The binder covered a largely hydrophobic stretch of β-sheet and neighbouring loops on a cupin domain-containing protein from Streptomyces spinoverrucosus. The structures and the effects of sequence changes described here were all computed, not measured.

Target sequence: MAPYAELSMSGYHGPNIKNISLRMMVDQLLGAQHHTVFVCEIAPKSGPGRAAKVHYHPFEEIYYFTSGGMRGTLDGKDEVIETGDLVWVGTDGTHGFVNERAEPACWVEVQSPIPPTSDAFFFPDDD

Starting binder, 82 residues: SKLSEFKEMIKEIAQLASKIREEARKIVEEYQKEKEKKGKKVKAIRIKIIDPEFQGYFNALASLLRKFFEPRRKLRAEELSQ

Folding the sequences together gives this model.
């Protein structure tokens, strides 16, 4: 599965989100006006580094988990996320993920509105 | 045609994504009403989905994404073989 680095996360390019493979299916390049829609997979045993460090941005995300599970921090609350769960991230909602399991976790993700640039991704553990 | 079929599938995925967003907001609003009674809204949540109708929207989206991906794989293979 090819990395989505040029279009997924729409402008985020940096070390704070890694070990996540994206398959962009619908974005503005294919005519979408209001959403991105893609499939994500977070690698098993993401290691001591977090796969997605806790961050926030001025757009919403909806995740629906189709296989596996992982740990997340959602609005400051630690959660165990399983297949069949919905995750909603509101504007400026903090969220971060790590997959310590032996199997990957997979989800469908919708972002609204279409994410702007990497400058719109904020990591409170950085500067 | 393949192009027409591709464009139709993208339109269906976008419409379903919009529907999913609208329905998810209703669930989140109900959850937020309970949190407001306890004095705090949340900005990110995990909800176990038990409503088969809502699960159906996500299953339909997953099915469409699979169909979208499979035709793209076939087209790419045909292009490479030429």
């Amino acid at each position: 599965m090819a990395p989505y680095a040029e279009l997924s996360m729409s402008g985020y390019h940096g070390p704070n989100i890694k070990n996540i493979s994206l398959r962009m299916m619908v974005d503005q390049l294919l005519g979408a006006q209001h959403h991105t829609v893609f499939v994500c997979e977070i690698a098993p045993k993401s290691g001591p580094g977090r796969a997605a460090k806790v961050h926030y941005h001025p757009f919403e995300e909806i995740y629906y988990f189709t296989s596996g599970g992982m740990r997340g921090t959602l609005d400051g609350k630690d959660e165990v996320i399983e297949t069949g769960d919905l995750v909603w991230v509101g504007t400026d909602g903090t969220h971060g993920f790590v997959n310590e399991r032996a199997e990957p976790a997979c989800w469908v993700e919708v972002q609204s509105p279409i994410p702007p640039t990497s400058d719109a991704f904020f990591f409170p553990d950085d500067d | 045609s393949k192009l027409s079929e591709f464009k139709e599938m993208i339109k269906e995925i976008a419409q379903l994504a919009s529907k999913i967003r609208e329905e998810a907001r209703k669930i989140v609003e109900e959850y937020q009403k309970e949190k407001e009674k306890k004095g705090k809204k949340v900005k990110a949540i995990r909800i176990k989905i038990i409503d088969p109708e809502f699960q159906g929207y996500f299953n339909a989206l997953a099915s469409l994404l699979r169909k979208f991906f499979e035709p793209r794989r076939k087209l790419r293979a045909e292009e490479l073989s030429q």

The binder laid two helices across this surface, and its single strand paired with target L86 to W88. Each candidate carried one substitution in the binder and was compared with the working design, the best sequence up to that point.

The first candidate was R21H, in the first helix, where arginine lay against target I62 and S112. Carrying R21H, the binder was predicted to bind much better than the start, and it became the working design. Histidine kept both contacts, added target H35 and hydrogen-bonded to target E60, while the second helix picked up target M24. A compact polar ring seemed to suit this partly greasy, partly polar site.

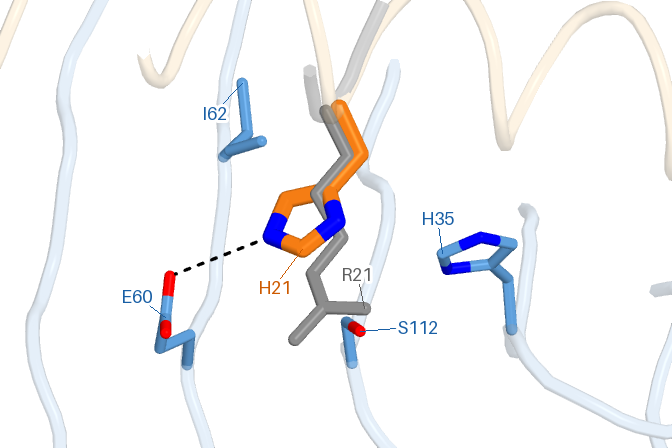
R21H with target H35, E60, I62 and S112, showing the old side chain in gray, the new one in orange and target residues in blue. Each close-up shows one of several predicted models, with close polar atoms joined by dashes; the text follows the consensus of the predictions, so the two can differ.

F58S replaced a second-helix ring that rested on target I62, Y64 and L86. This variant looked like a far worse binder in the prediction. Serine retained only Y64 and the binder shifted on the target, probably because a central hydrophobic support was gone.

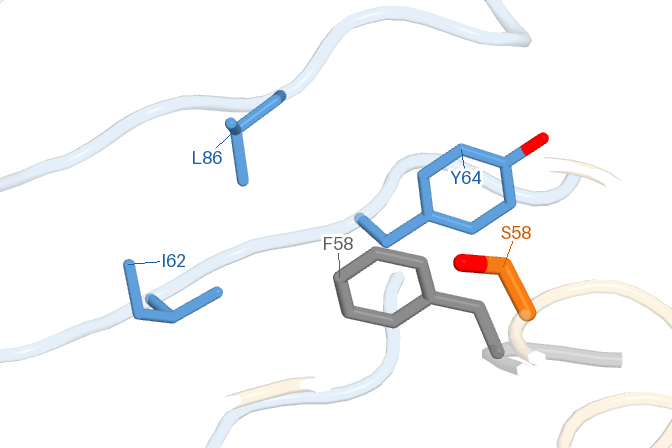
F58S with target I62, Y64 and L86.

H21N exchanged the histidine that touched target H35, E60, I62 and S112 for a small amide. What it did, basically, was reduce predicted binding. Asparagine reached only H35, and the second helix lost target M24. Polarity alone was apparently not enough.

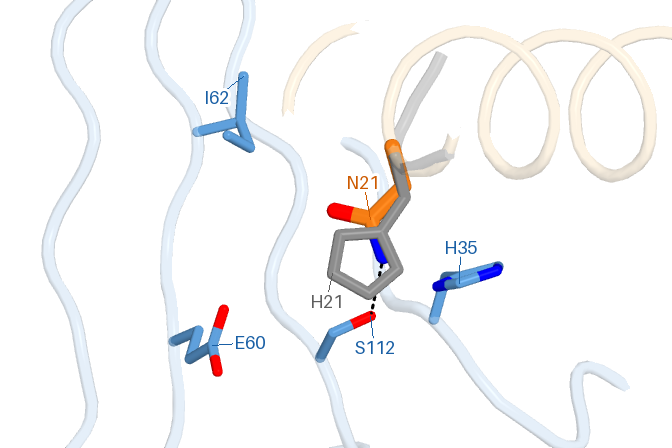
H21N with target H35, E60, I62 and S112.

H21S put a still smaller side chain among the same four target residues. The computed verdict was strongly detrimental. Serine hydrogen-bonded to H35 but missed the other three, suggesting that the position needed enough length to span the site.

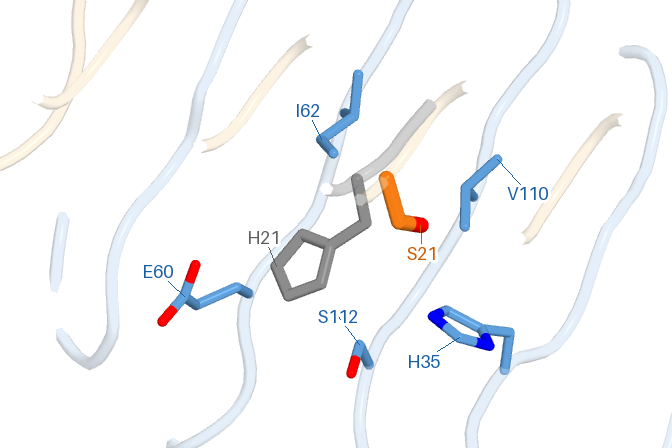
H21S with target H35, E60, I62, V110 and S112.

L61Y altered a second-helix leucine seated on target V37 and V108. For this substitution, the model expected binding to fall sharply. Tyrosine still touched both valines, but binder H21 and F58 lost target I62, and binder F54 lost target L86. The larger ring may have propped the helices away from the sheet.

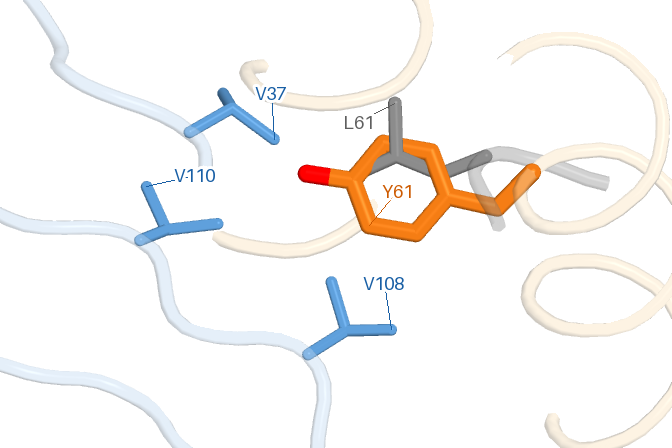
L61Y with target V37, V108 and V110.

A17T enlarged a first-helix alanine facing target H35 and V110. With threonine there, the binder was impaired in predicted binding. The new side chain added target V37, yet binder L65, R66 and F69 all lost target M24. A branched residue probably crowded a close approach between helix and sheet.

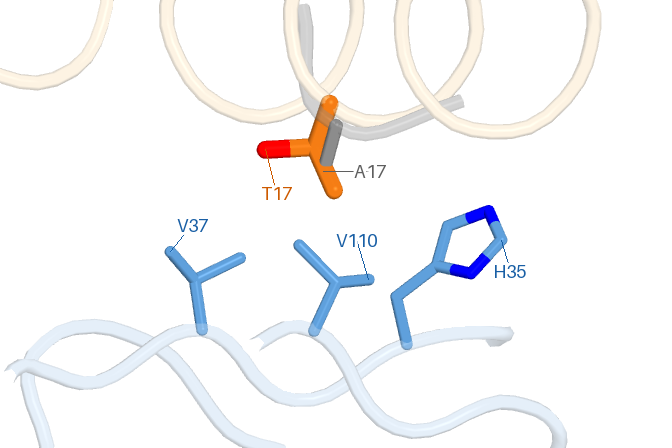
A17T with target H35, V37 and V110.

R25L replaced a first-helix arginine that had no lasting contact with the target. The modelled variant looked like a better binder and became the working design, now R21H+R25L. Leucine settled against target W88, and binder F58 gained target V108. Covering the indole with a nonpolar side chain plausibly helped, as might removing a positive charge one turn from position 21.

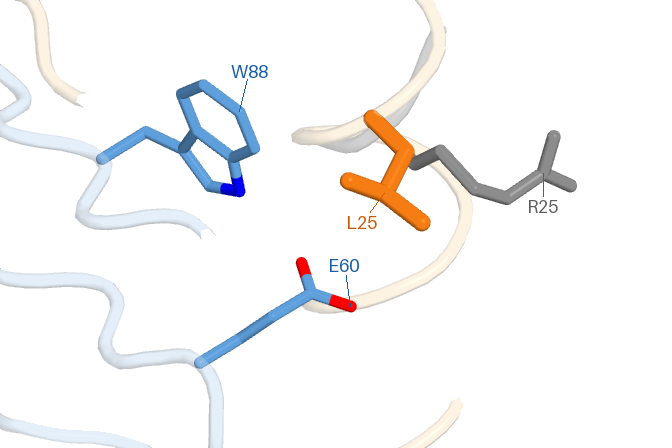
R25L with target E60 and W88.

I47W changed a strand residue whose only contact was a backbone hydrogen bond with target L86. Its effect was to cut predicted binding severely. Tryptophan kept that bond and added packing against target L86 and W88, but binder F58 lost target I62 and V108, and binder I10 lost target V26. Its bulk likely disturbed the seating of both helices.

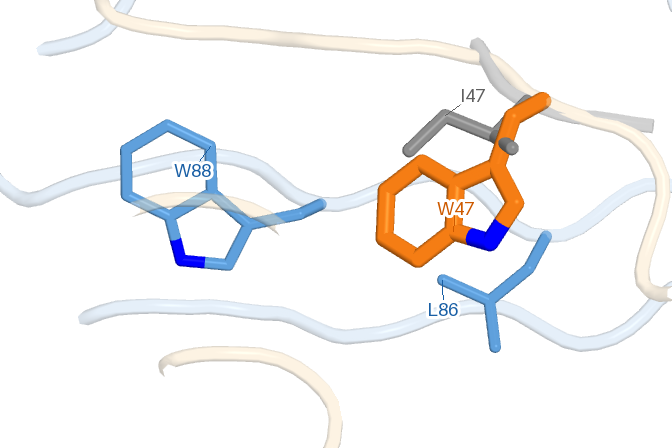
I47W with target L86 and W88.

A44T was also in the strand, where alanine nestled against target L74, D75 and V89. The predicted verdict was inconsequential, and alanine stayed. Threonine added hydrogen bonds to D75 and a contact with target G93, while binder L25 lost target W88. Gains and losses may have cancelled.

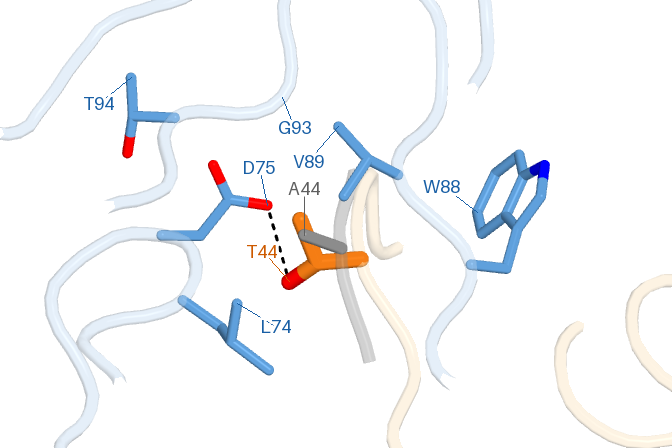
A44T with target L74, D75, W88, V89, G93 and T94.

H21R restored the original arginine, now alongside L25. In this background, histidine touched target H35, I62 and S112 without a steady bond to E60. The model expected binding to hold, and H21 was retained. Arginine kept I62 and formed a salt bridge with E60, which it had not done in the start. Histidine's earlier advantage thus seemed to depend on its neighbours: with L25 present, either residue could span the site.

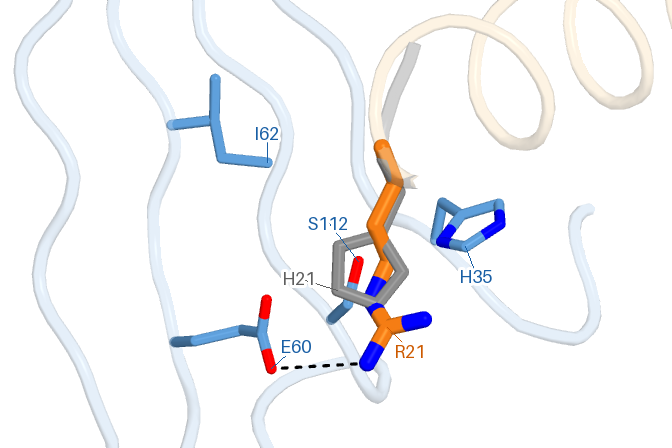
H21R with target H35, E60, I62 and S112.

I49V shortened a residue in the loop after the strand, which touched target Y64 and L86 and made a backbone hydrogen bond with target G84. Carrying it, the binder was essentially unchanged in predicted binding, so I49 stayed. Valine preserved the G84 bond and L86 contact, and met Y64 through a backbone hydrogen bond instead. The missing carbon appeared dispensable.

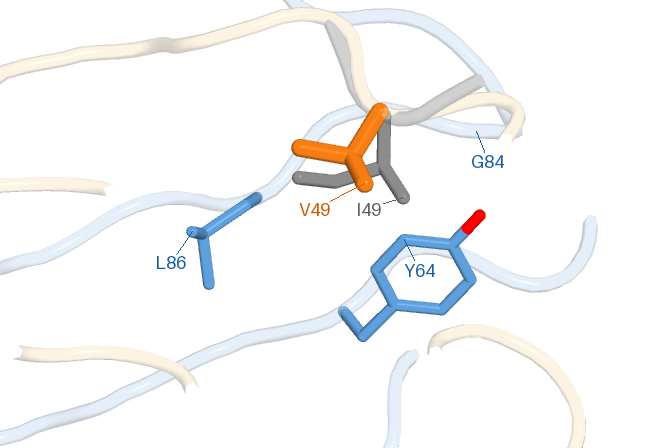
I49V with target Y64, G84 and L86.

I47L returned to the strand residue whose backbone paired with target L86. In the prediction it looked like neither a better nor a worse binder, and it was not adopted. The backbone bond persisted, although binder I49 lost target Y64. Leucine, the same size as isoleucine, presumably fitted where tryptophan had not.

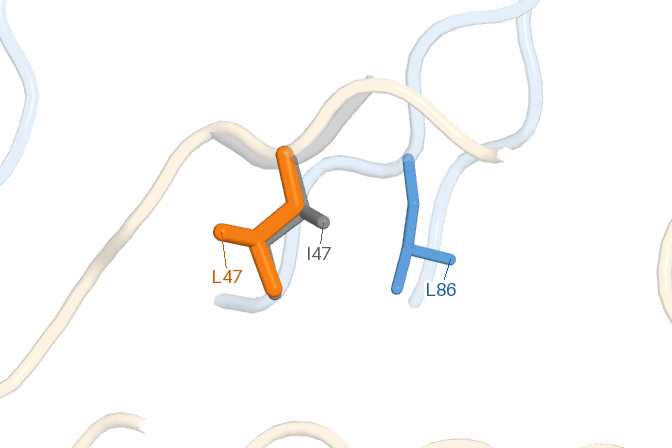
I47L with target L86.

F69W enlarged a second-helix ring lying among target M24, M25, V26 and L30. It left predicted binding about as it was, and F69 remained. Tryptophan kept only M25 and reached target Y4, while binder F68 picked up V26. This loop region seemed able to accommodate either aromatic residue.

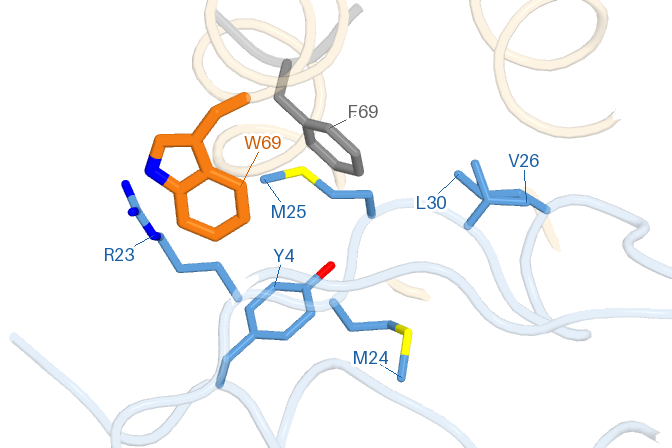
F69W with target Y4, R23, M24, M25, V26 and L30.

A14T changed a first-helix alanine that only grazed target H35. The computed effect was negligible, and the working design stood. Threonine touched target A32, a peripheral contact probably too small to matter.

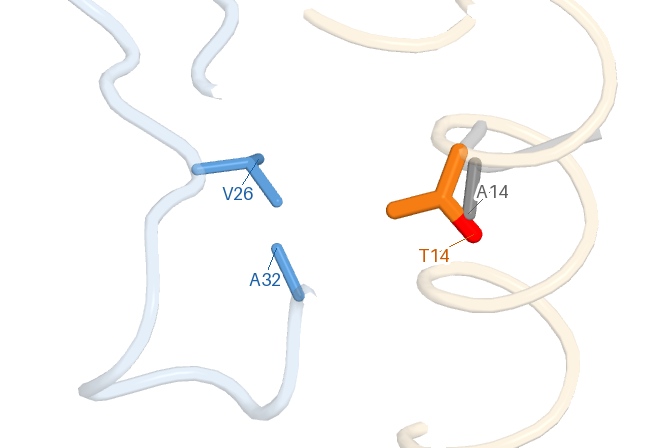
A14T with target V26 and A32.

Q55R introduced a charge in the second helix, where glutamine leaned on target Y64. Binding was expected to stay level, and Q55 was kept. Arginine leaned on the same ring and formed no salt bridge, so its charge apparently had little to contribute.

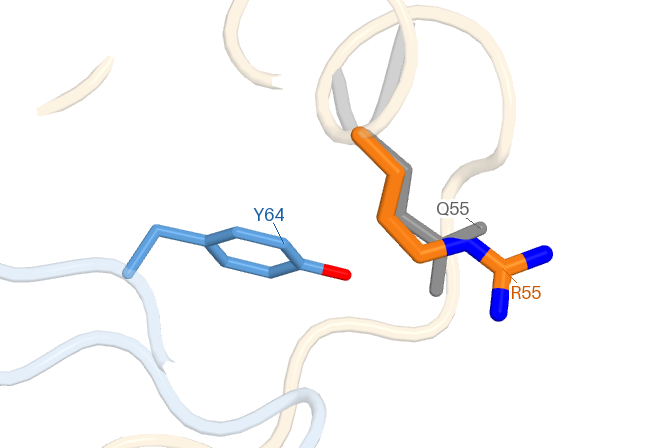
Q55R with target Y64.

I45W replaced a strand isoleucine that met target W88 through both its side chain and a backbone hydrogen bond. The binder carrying it was greatly impaired in predicted binding. The bond survived, but neither the new tryptophan nor binder L25 packed against W88. Binder R46 also lost target V87, and binder I49 lost its bond to target G84. The large ring probably strained the strand pairing.

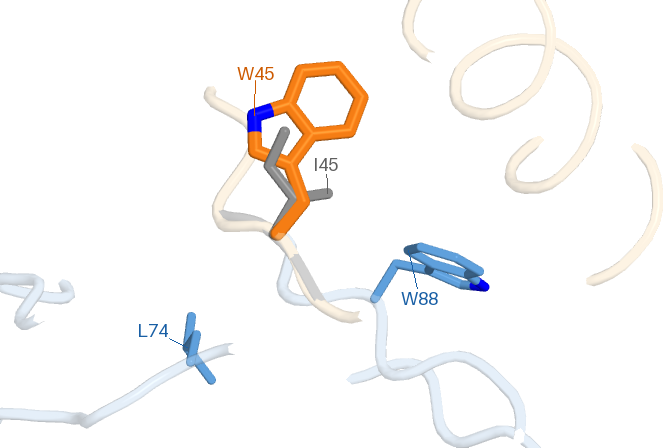
I45W with target L74 and W88.

The best design overall was R21H+R25L, which had a confidently modelled interface and was predicted to bind far better than the start.

Final binder: SKLSEFKEMIKEIAQLASKIHEEALKIVEEYQKEKEKKGKKVKAIRIKIIDPEFQGYFNALASLLRKFFEPRRKLRAEELSQ

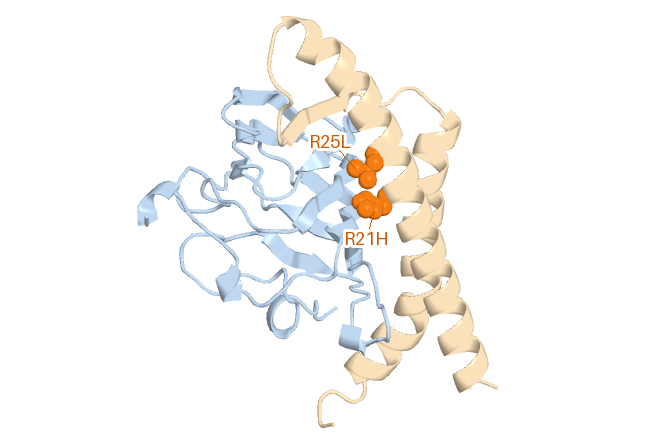
The whole final complex, with the target in pale blue, the binder in pale orange and the side chains that differ from the start as orange spheres.

The predictions favored a binder that paired its backbone with target G84, L86, W88 and G90 through residues 43 to 49. Positions 45 and 47 suited medium aliphatic side chains, with isoleucine at 45 and either isoleucine or leucine at 47. Binder R46 formed salt bridges with target E79 and D85, though its contribution was never tested.

On the helices, the predictions favored a large hydrophobe at 58 over target I62, Y64 and L86, leucine at 61 over target V37 and V108, and alanine at 17. Position 21 needed a side chain that could reach target I62 and its polar neighbours: histidine, or arginine when L25 was present. Position 25 preferred leucine to arginine beside target W88. Positions 14, 44, 49, 55 and 69 each tolerated the one substitution tried, without predicted gain. The changes to avoid were small polar residues at 21 or 58 and extra bulk at 17, 45, 47 or 61, which lowered predicted binding even when the new side chain gained contacts of its own.